Researcher: The target is a ChrR-like cupin domain-containing protein from the Terrabacteria group, possibly just one domain of it. The binder is a 64-residue minibinder.

Target: MKIDKDGGLVIDTDAMEWRTLAPGVGIKVLRLDRASEEWTIMIRSEKGSVLPPHQHIGNSEIYIIKGAGHHEQAGHFKTGDYVLEPDGATHSPLFFNEEVIQIMFAKGPSQFLDENGNPTFLMDVNMLSGFAEEHVLASA

Starting design: MERVRGKLYQFRNRDGEPVFVIFYKLPDSDHWSYATMPPDPDLDPDGKEYLVEVDGKNVKVFPL

Co-folded model of the target and the binder:
């Protein structure tokens, strides 16, 4: 990785390892910024995996690198699609019927929910720090 | 009541406190199911496999 004088960088994501987040779900943490609460990750979700219900406390923008699926709120998505999940959006569980690889650009936490809609755990800069390689942590 | 295998993971809530999540597959399911549960110091939440008893909405976790 090389960082230019203005803070620009190039990351070889193929050289990174997928870190296991949950059964069938791997992530690569590309960027963490504590001051802005912004984070960028790649997510690989295998066939059969599940994304529990959650609410975004900021915009999340997603590009589908591989695969296709169906999201109750957003409808059908496929390779090459851009998906916006706006601030305050609450999502039903997403069940993956095939492998999906996506890159996600988010601001603020994703607040996960139980079946009654009560808050459980967060995905945010603090949580993702536990999955990040040292060079990402150094620039967070 | 179903008795299946599951994998236990740990996340954190807004206050930074641990939240355990047990992922399990019911018979004939194509997808992982999950449930949140309080932390248990006797359990290892690093993806370790456990016996899971599922009775409706009630999910209990035991060593294999």
């Amino acid at each position: 990785m090389k960082i230019d004088k203005d803070g620009g960088l190039v990351i070889d994501t193929d050289a990174m390892e997928w870190r296991t987040l949950a059964p069938g779900v791997g992530i690569k943490v590309l960027r963490l910024d504590r001051a802005s609460e912004e984070w960028t990750i790649m997510i690989r979700s295998e066939k059969g995996s599940v994304l529990p219900p959650h609410q975004h406390i900021g915009n999340s923008e997603i590009y589908i690198i591989k695969g296709a699926g169906h999201h109750e709120q957003a409808g059908h998505f496929k390779t090459g699609d851009y998906v916006l999940e706006p601030d305050g959006a609450t999502h039903s569980p997403l069940f993956f019927n095939e492998e999906v690889i996506q890159i996600m650009f988010a601001k603020g936490p994703s607040q996960f929910l139980d079946e009654n809609g009560n808050p459980t755990f967060l995905m945010d800069v603090n949580m993702l720090s536990g999955f990040a390689e040292e060079h990402v942590l150094a620039s967070a | 009541m179903e008795r299946v295998r599951g994998k236990l993971y740990q996340f954190r809530n807004r206050d930074g406190e641990p939240v355990f999540v047990i992922f399990y597959k019911l018979p004939d399911s194509d997808h992982w199911s999950y449930a949140t549960m309080p932390p248990d110091p006797d359990l290892d939440p690093d993806g370790k496999e456990y016996l899971v008893e599922v009775d409706g909405k009630n999910v209990k976790v035991f060593p294999l």

Where does it sit?

Modeller: On a site made mostly of strands and loops, including target residues Thr20 to Pro23, Gly48 to Pro53, Phe95 to Asn97 and Thr120 to Leu122. All structures and outcomes here are computed predictions, not measurements.

Researcher: In a binder loop, His31 lies against target Gly48 and Phe95 and hydrogen-bonds to Asn97 and the Phe96 backbone. Its neighbour Trp32 touches target Pro23 and bonds backbone to backbone with Gly48. Is His31→Tyr/Trp32→Phe likely to hurt the interaction?

Modeller: Yes, it likely hurts badly, and no reliable pose emerges. The longer tyrosine may be unable to reproduce histidine's hydrogen bonds, though either substitution could be responsible.

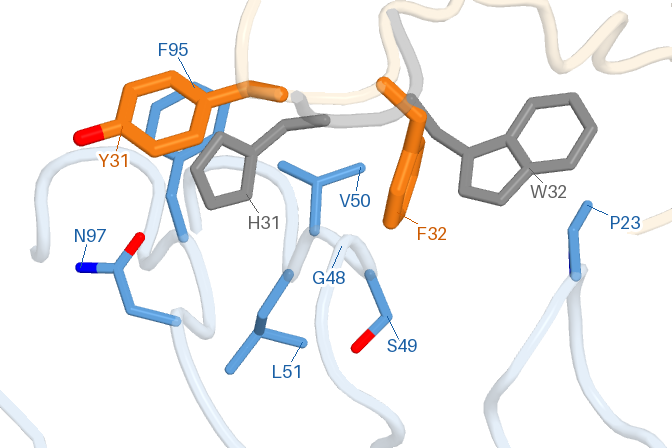
His31→Tyr/Trp32→Phe overlaid on the earlier pose near target Pro23, Gly48 and Phe95, with old side chains gray, new ones orange and target residues blue. The close-ups each come from a single predicted structure, whose polar contacts are dashed; a bond that most other predictions lack is treated as absent in the text.

Researcher: Lys7, on the binder's first strand, touches target Pro23. Is Lys7→Phe/His31→Gln harmful or helpful?

Modeller: Very harmful, by prediction, leaving the binder's placement uncertain. Glutamine can hydrogen-bond but lacks a ring to lay against target Phe95, which may matter.

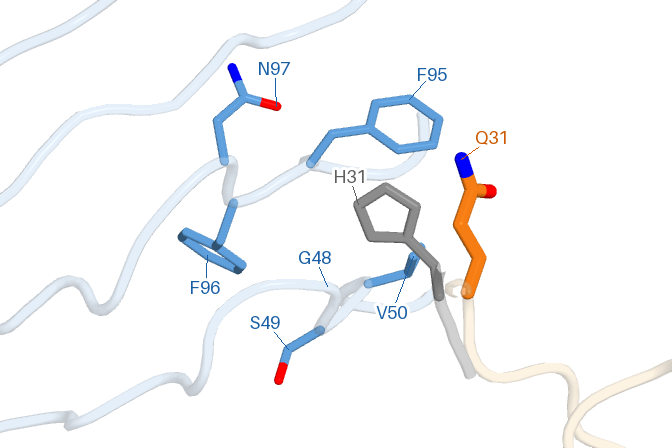
His31→Gln with target Gly48, Phe95, Phe96 and Asn97.

Researcher: First-strand Phe11 contacts target Leu21, Phe121 and Met127, while loop residue Asp30 grazes Gly48. Any binding benefit from Phe11→Met/Asp30→Glu?

Modeller: None. It's a large predicted liability, with no dependable pose. Flexible methionine may fill that hydrophobic patch less well than a ring.

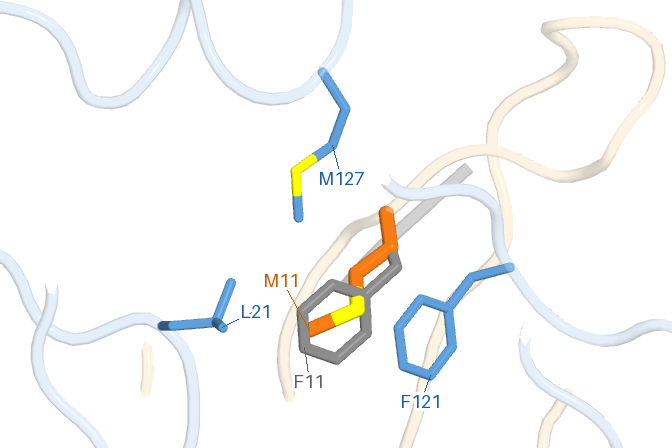
Phe11→Met with target Leu21, Phe121 and Met127.

Researcher: Trp32 rests on target Pro23, and loop residue Lys57 on Glu115. True or false: Trp32→Gln/Lys57→His changes binding very little.

Modeller: False; predicted binding deteriorates sharply, and the complex is unresolved. Losing an aromatic face against proline could contribute, as could losing a positive charge near glutamate.

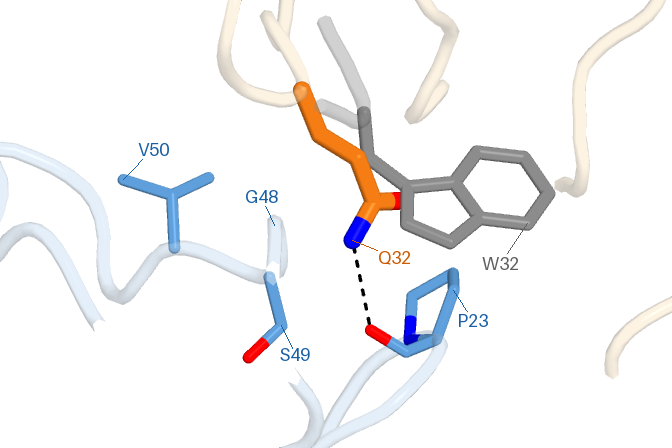
Trp32→Gln with target Pro23, Gly48 and Val50.

Researcher: Binder Asn13 skims target Thr120 to Leu122, and Arg14 leans on Leu122. Does Asn13→Gln/Arg14→Met make it bind better?

Modeller: No, it's predicted to bind far worse, without a trustworthy pose. Those modest contacts don't explain so large a loss.

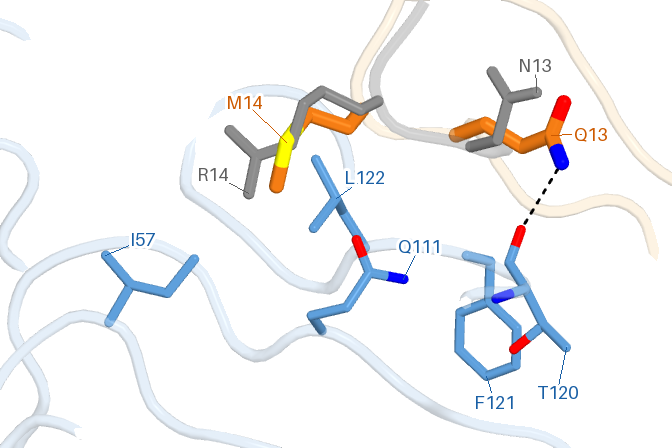
Asn13→Gln/Arg14→Met with target Gln111, Thr120, Phe121 and Leu122.

Researcher: Is Asn13→Glu/His31→Asn, altering that light contact and the hydrogen-bonding histidine, likely to strengthen binding?

Modeller: No, it probably weakens it greatly, and the binder finds no convincing position. Asparagine may mimic part of histidine's hydrogen bonding without its packing, but Glu13 could also be costly.

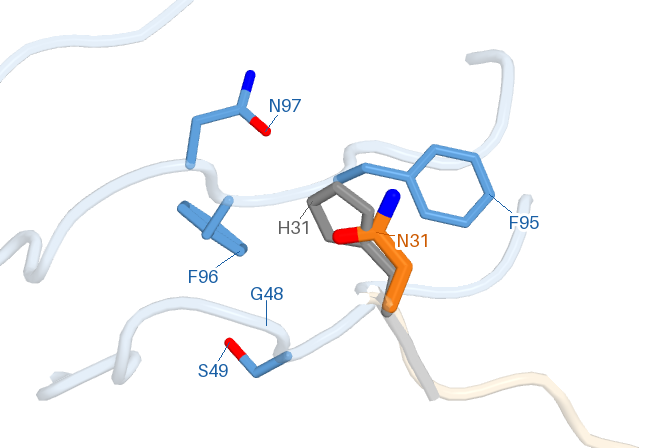
His31→Asn overlaid on the earlier pose near target Phe95, Phe96 and Asn97.

Researcher: Binder Tyr9 covers target Thr20 to Pro23, and second-strand Phe23 meets Ala22, Pro23 and Val50. Would Tyr9→Ser/Phe23→Ile hurt?

Modeller: Yes, it likely hurts severely; no credible pose remains. Removing both rings presumably strips much of the cover from target Ala22 and Pro23.

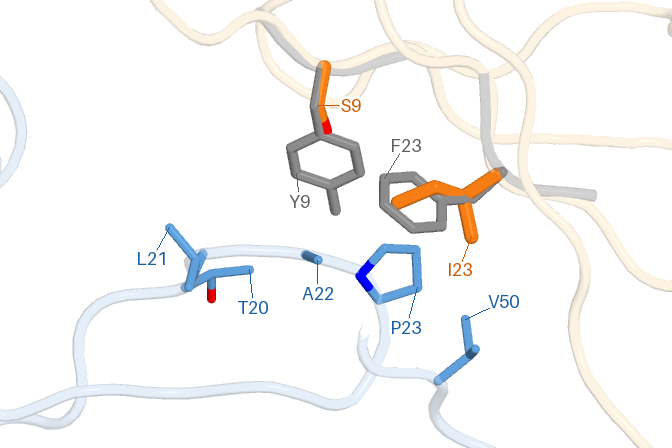
Tyr9→Ser/Phe23→Ile overlaid on the earlier pose near target Thr20 to Pro23 and Val50.

Researcher: Phe11 and second-strand Val21 both touch target Phe121. Is Phe11→Tyr/Val21→Met harmful or helpful?

Modeller: Helpful, by prediction, so this becomes the working design. Tyr11 stays against target Phe121 and Met127 and adds a hydrogen bond to the Leu21 backbone. Binder Met21 keeps the Phe121 contact, and Val19 gains Thr120. The hydroxyl plausibly anchors the ring, though methionine may share the credit.

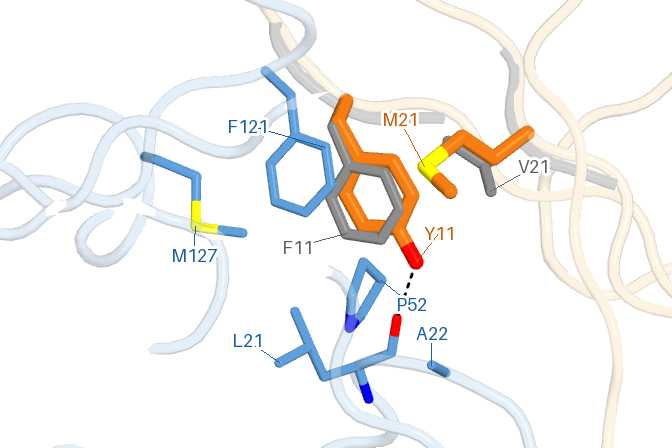
Phe11→Tyr/Val21→Met with target Leu21, Phe121 and Met127.

Researcher: Lys7 meets target Pro23, and Asn13 brushes Thr120 to Leu122. Any benefit from Lys7→Leu/Asn13→Asp?

Modeller: Yes, a predicted benefit, and both substitutions join the working design. The contacts are unchanged, so they don't explain it. Leucine may simply suit the nonpolar proline better.

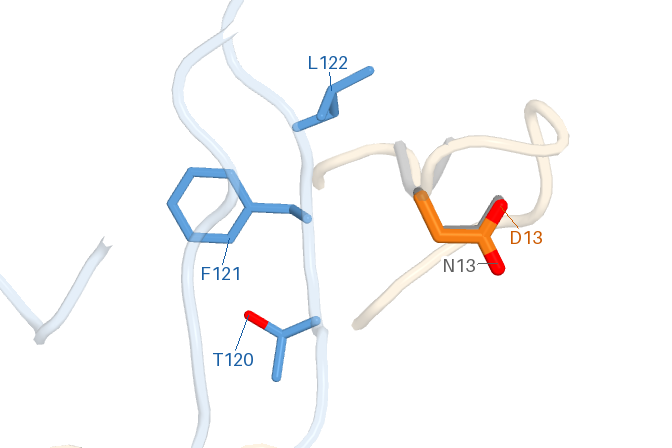
Asn13→Asp with target Thr120, Phe121 and Leu122.

Researcher: Binder Arg12 bonds backbone to backbone with target Leu122, and Trp32 still lies on Pro23. True or false: Arg12→Ile/Trp32→Met changes little.

Modeller: False; modelled binding deteriorates. Both positions keep their backbone bonds, Met32 touches target Pro23, and binder Phe23 picks up Val50. The contacts show no clear cause, though methionine offers proline less surface than tryptophan.

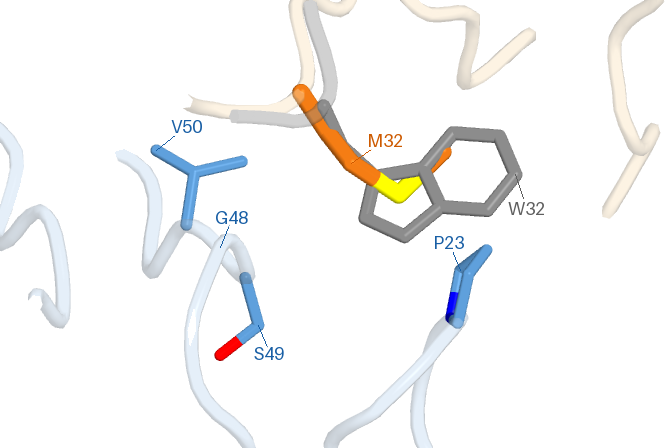
Trp32→Met with target Pro23, Gly48 and Val50.

Researcher: Third-strand Tyr34 sits on target Val50 and Pro52, while Lys57 now only grazes Glu115. Does Tyr34→Arg/Lys57→Val bind better?

Modeller: No, far worse in the prediction, with no settled pose. A charged arginine is probably a poor partner for valine and proline.

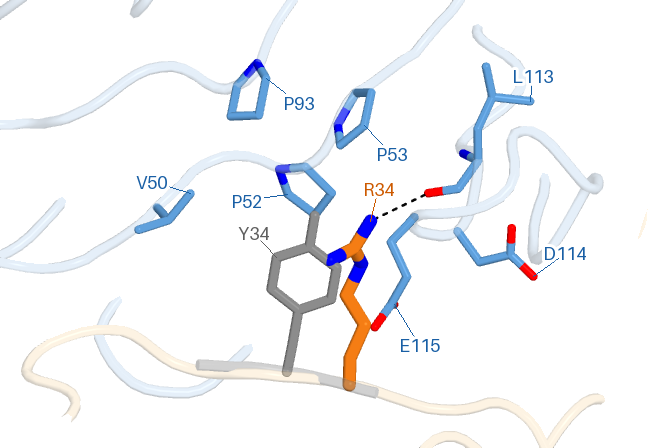
Tyr34→Arg with target Val50, Pro52 and Pro53.

Researcher: Second-strand Val19 touches target Thr120, and His31 retains its bonds to Phe96 and Asn97. Is Val19→Leu/His31→Ser likely to strengthen binding?

Modeller: No, it probably weakens it a great deal, so the working design stands. Leu19 reaches target Phe121 too, but Ser31 loses the hydrogen bonds and hardly touches Phe95, and Tyr11 loses Met127. Serine looks too short to stand in for histidine.

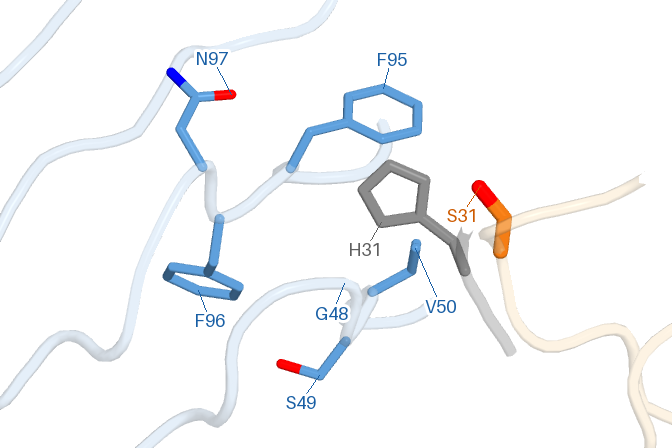
His31→Ser with target Gly48, Phe95, Phe96 and Asn97.

Researcher: Arg14 now just brushes target Gln111 and Leu122, as Lys57 does Glu115. Is Arg14→Thr/Lys57→Tyr likely to hurt?

Modeller: Yes, it likely does. Thr14 hydrogen-bonds to target Gln111, while Tyr57 makes no lasting contact. Losing the positive charges may outweigh the new bond.

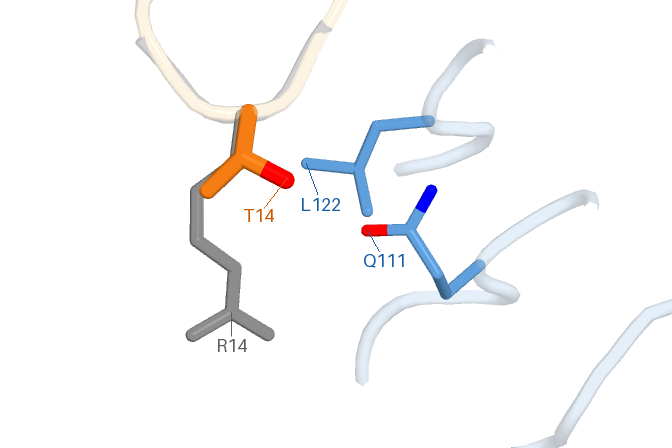
Arg14→Thr with target Gln111 and Leu122.

Researcher: Arg14 and Asp30 both touch the target lightly, the latter at Gly48. Is Arg14→Lys/Asp30→Glu harmful or helpful?

Modeller: Neither; it's predicted to be roughly neutral and isn't kept. Charges and light contacts are preserved. That hints that Met11, more than Glu30, caused their earlier joint loss.

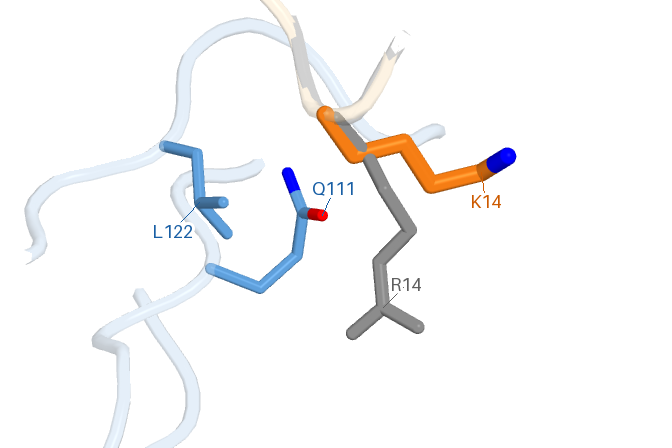
Arg14→Lys with target Gln111 and Leu122.

Researcher: Binder Met21 rests on target Phe121, and His31 on Gly48 and Phe95. Any benefit from Met21→Val/His31→Gly?

Modeller: None. It's a major predicted liability. Val21 still meets target Phe121, but Gly31 only grazes Val50, and Trp32 loses its bond to Gly48. Tyr34 trades Val50 for a hydrogen bond to the Leu113 backbone. Histidine may therefore help hold the whole loop in place.

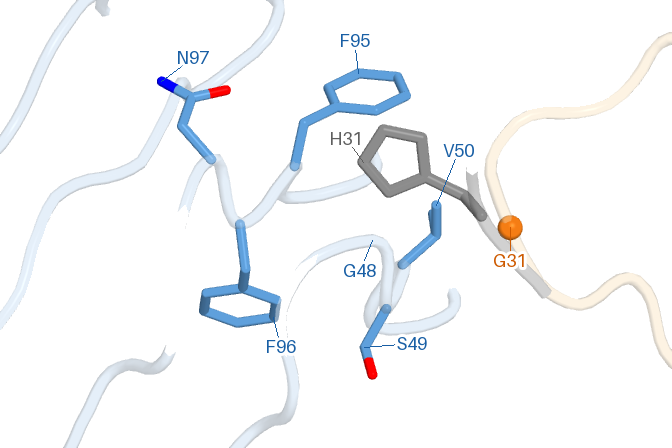
His31→Gly with target Gly48, Val50, Phe95 and Asn97.

Researcher: Tyr11 bonds to the target's Leu21 backbone, and Asp13 skims Thr120 to Leu122. True or false: reverting with Tyr11→Phe/Asp13→Asn changes little.

Modeller: False; predicted binding falls steeply. Phe11 touches target Leu21, Phe121 and Met127 but cannot make the hydrogen bond, while Asn13 skims the same residues. That suggests the hydroxyl matters, although aspartate's charge might too.

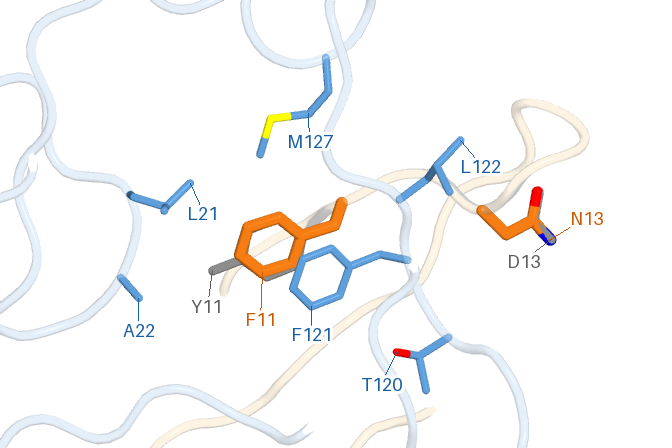
Tyr11→Phe/Asp13→Asn with target Leu21, Phe121, Leu122 and Met127.

Researcher: Binder Phe23 contacts target Ala22 and Pro23, and Trp32 shares that proline. Does Phe23→Trp/Trp32→Tyr bind better?

Modeller: No, predicted binding stays about the same, and the working design is unchanged. Trp23 extends to target Val50 and Pro52, and Tyr32 preserves its predecessor's contacts, but Tyr9 loses Ala22 and Tyr11 loses Met127. Gains and losses may cancel.

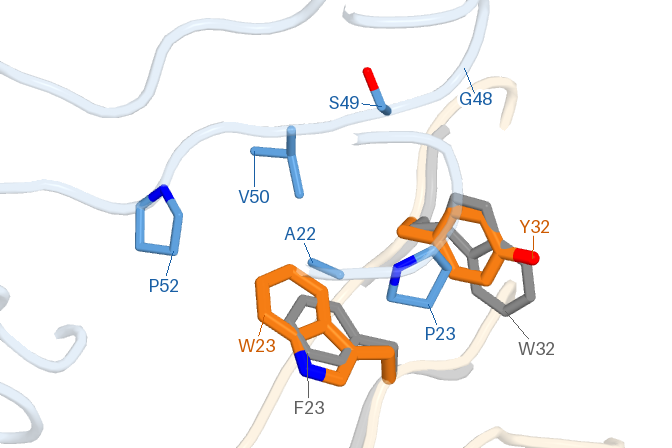
Phe23→Trp/Trp32→Tyr with target Ala22, Pro23, Val50 and Pro52.

Researcher: Is Phe23→Ser/His31→Val, replacing the rings against target Pro23 and Phe95, likely to strengthen binding?

Modeller: No, it probably weakens it drastically, with no reliable placement. Serine presumably leaves a gap, and valine's side chain cannot hydrogen-bond.

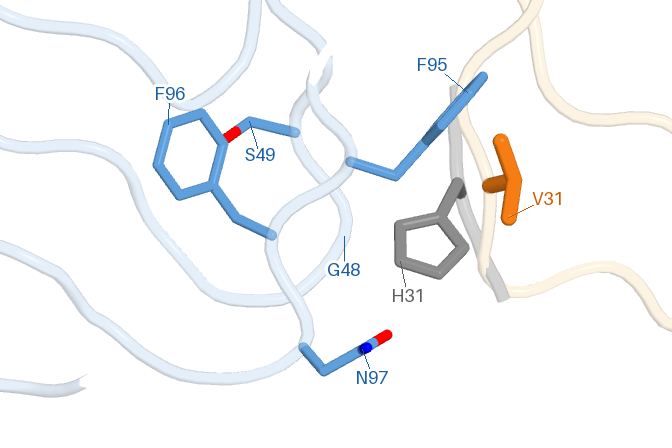
His31→Val overlaid on the earlier pose near target Phe95, Phe96 and Asn97.

Researcher: Binder Leu7 and Trp32 both touch target Pro23. Would Leu7→Met/Trp32→His hurt?

Modeller: Yes, it likely would. Met7 keeps target Pro23, but His32 loses it while adding a hydrogen bond to the Gly48 backbone. Binder Phe23 gains Val50 and Tyr34 gains Pro53, apparently without compensating. Histidine may be too small and polar here.

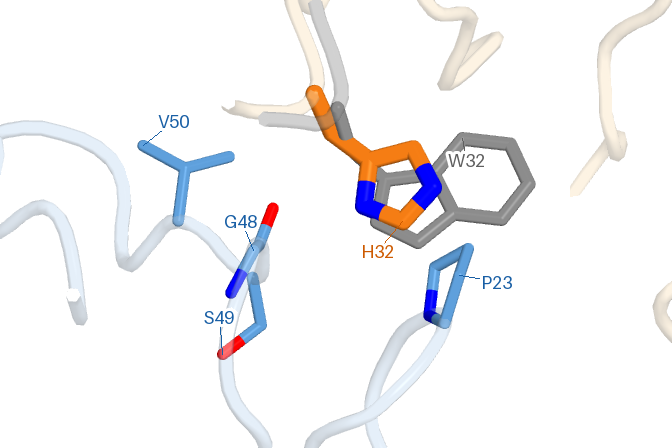
Trp32→His with target Pro23, Gly48 and Val50.

Researcher: Which design comes out best overall?

Modeller: The one carrying Lys7→Leu/Phe11→Tyr/Asn13→Asp/Val21→Met. It is predicted to bind far better than the start, with a confidently modelled interface.

Final design: MERVRGLLYQYRDRDGEPVFMIFYKLPDSDHWSYATMPPDPDLDPDGKEYLVEVDGKNVKVFPL

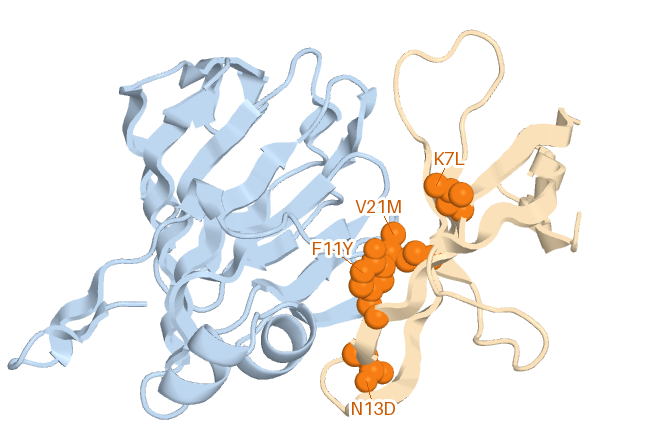
The final complex, with the target pale blue, the binder pale orange and side chains differing from the start as orange spheres.

Researcher: So what does this target want from a binder?

Modeller: The predictions favor broad nonpolar contact secured by well-placed hydrogen bonds. Substitutions came in pairs, so individual preferences are inferences.

At binder position 31, they favor histidine, reaching target Phe95, Phe96 and Asn97; every design replacing it fares far worse. At 11, they favor tyrosine, which packs against target Phe121 and Met127 while bonding to the Leu21 backbone. Binder Met21, Val19 and Thr36 cover target Phe121 and Thr120, and Asp13 is favored nearby for unclear reasons.

Around target Pro23, they favor leucine at binder position 7 and large aromatics at 9, 23 and 32, with Tyr34 over target Val50 and Pro52. The backbone bonds from binder 12 to target Leu122 and from binder 32 to target Gly48 complete the interface.

Avoid exchanging those rings for small, flexible or charged side chains, and be wary of removing the positive charges at binder positions 14 and 57, even when the replacement adds a hydrogen bond.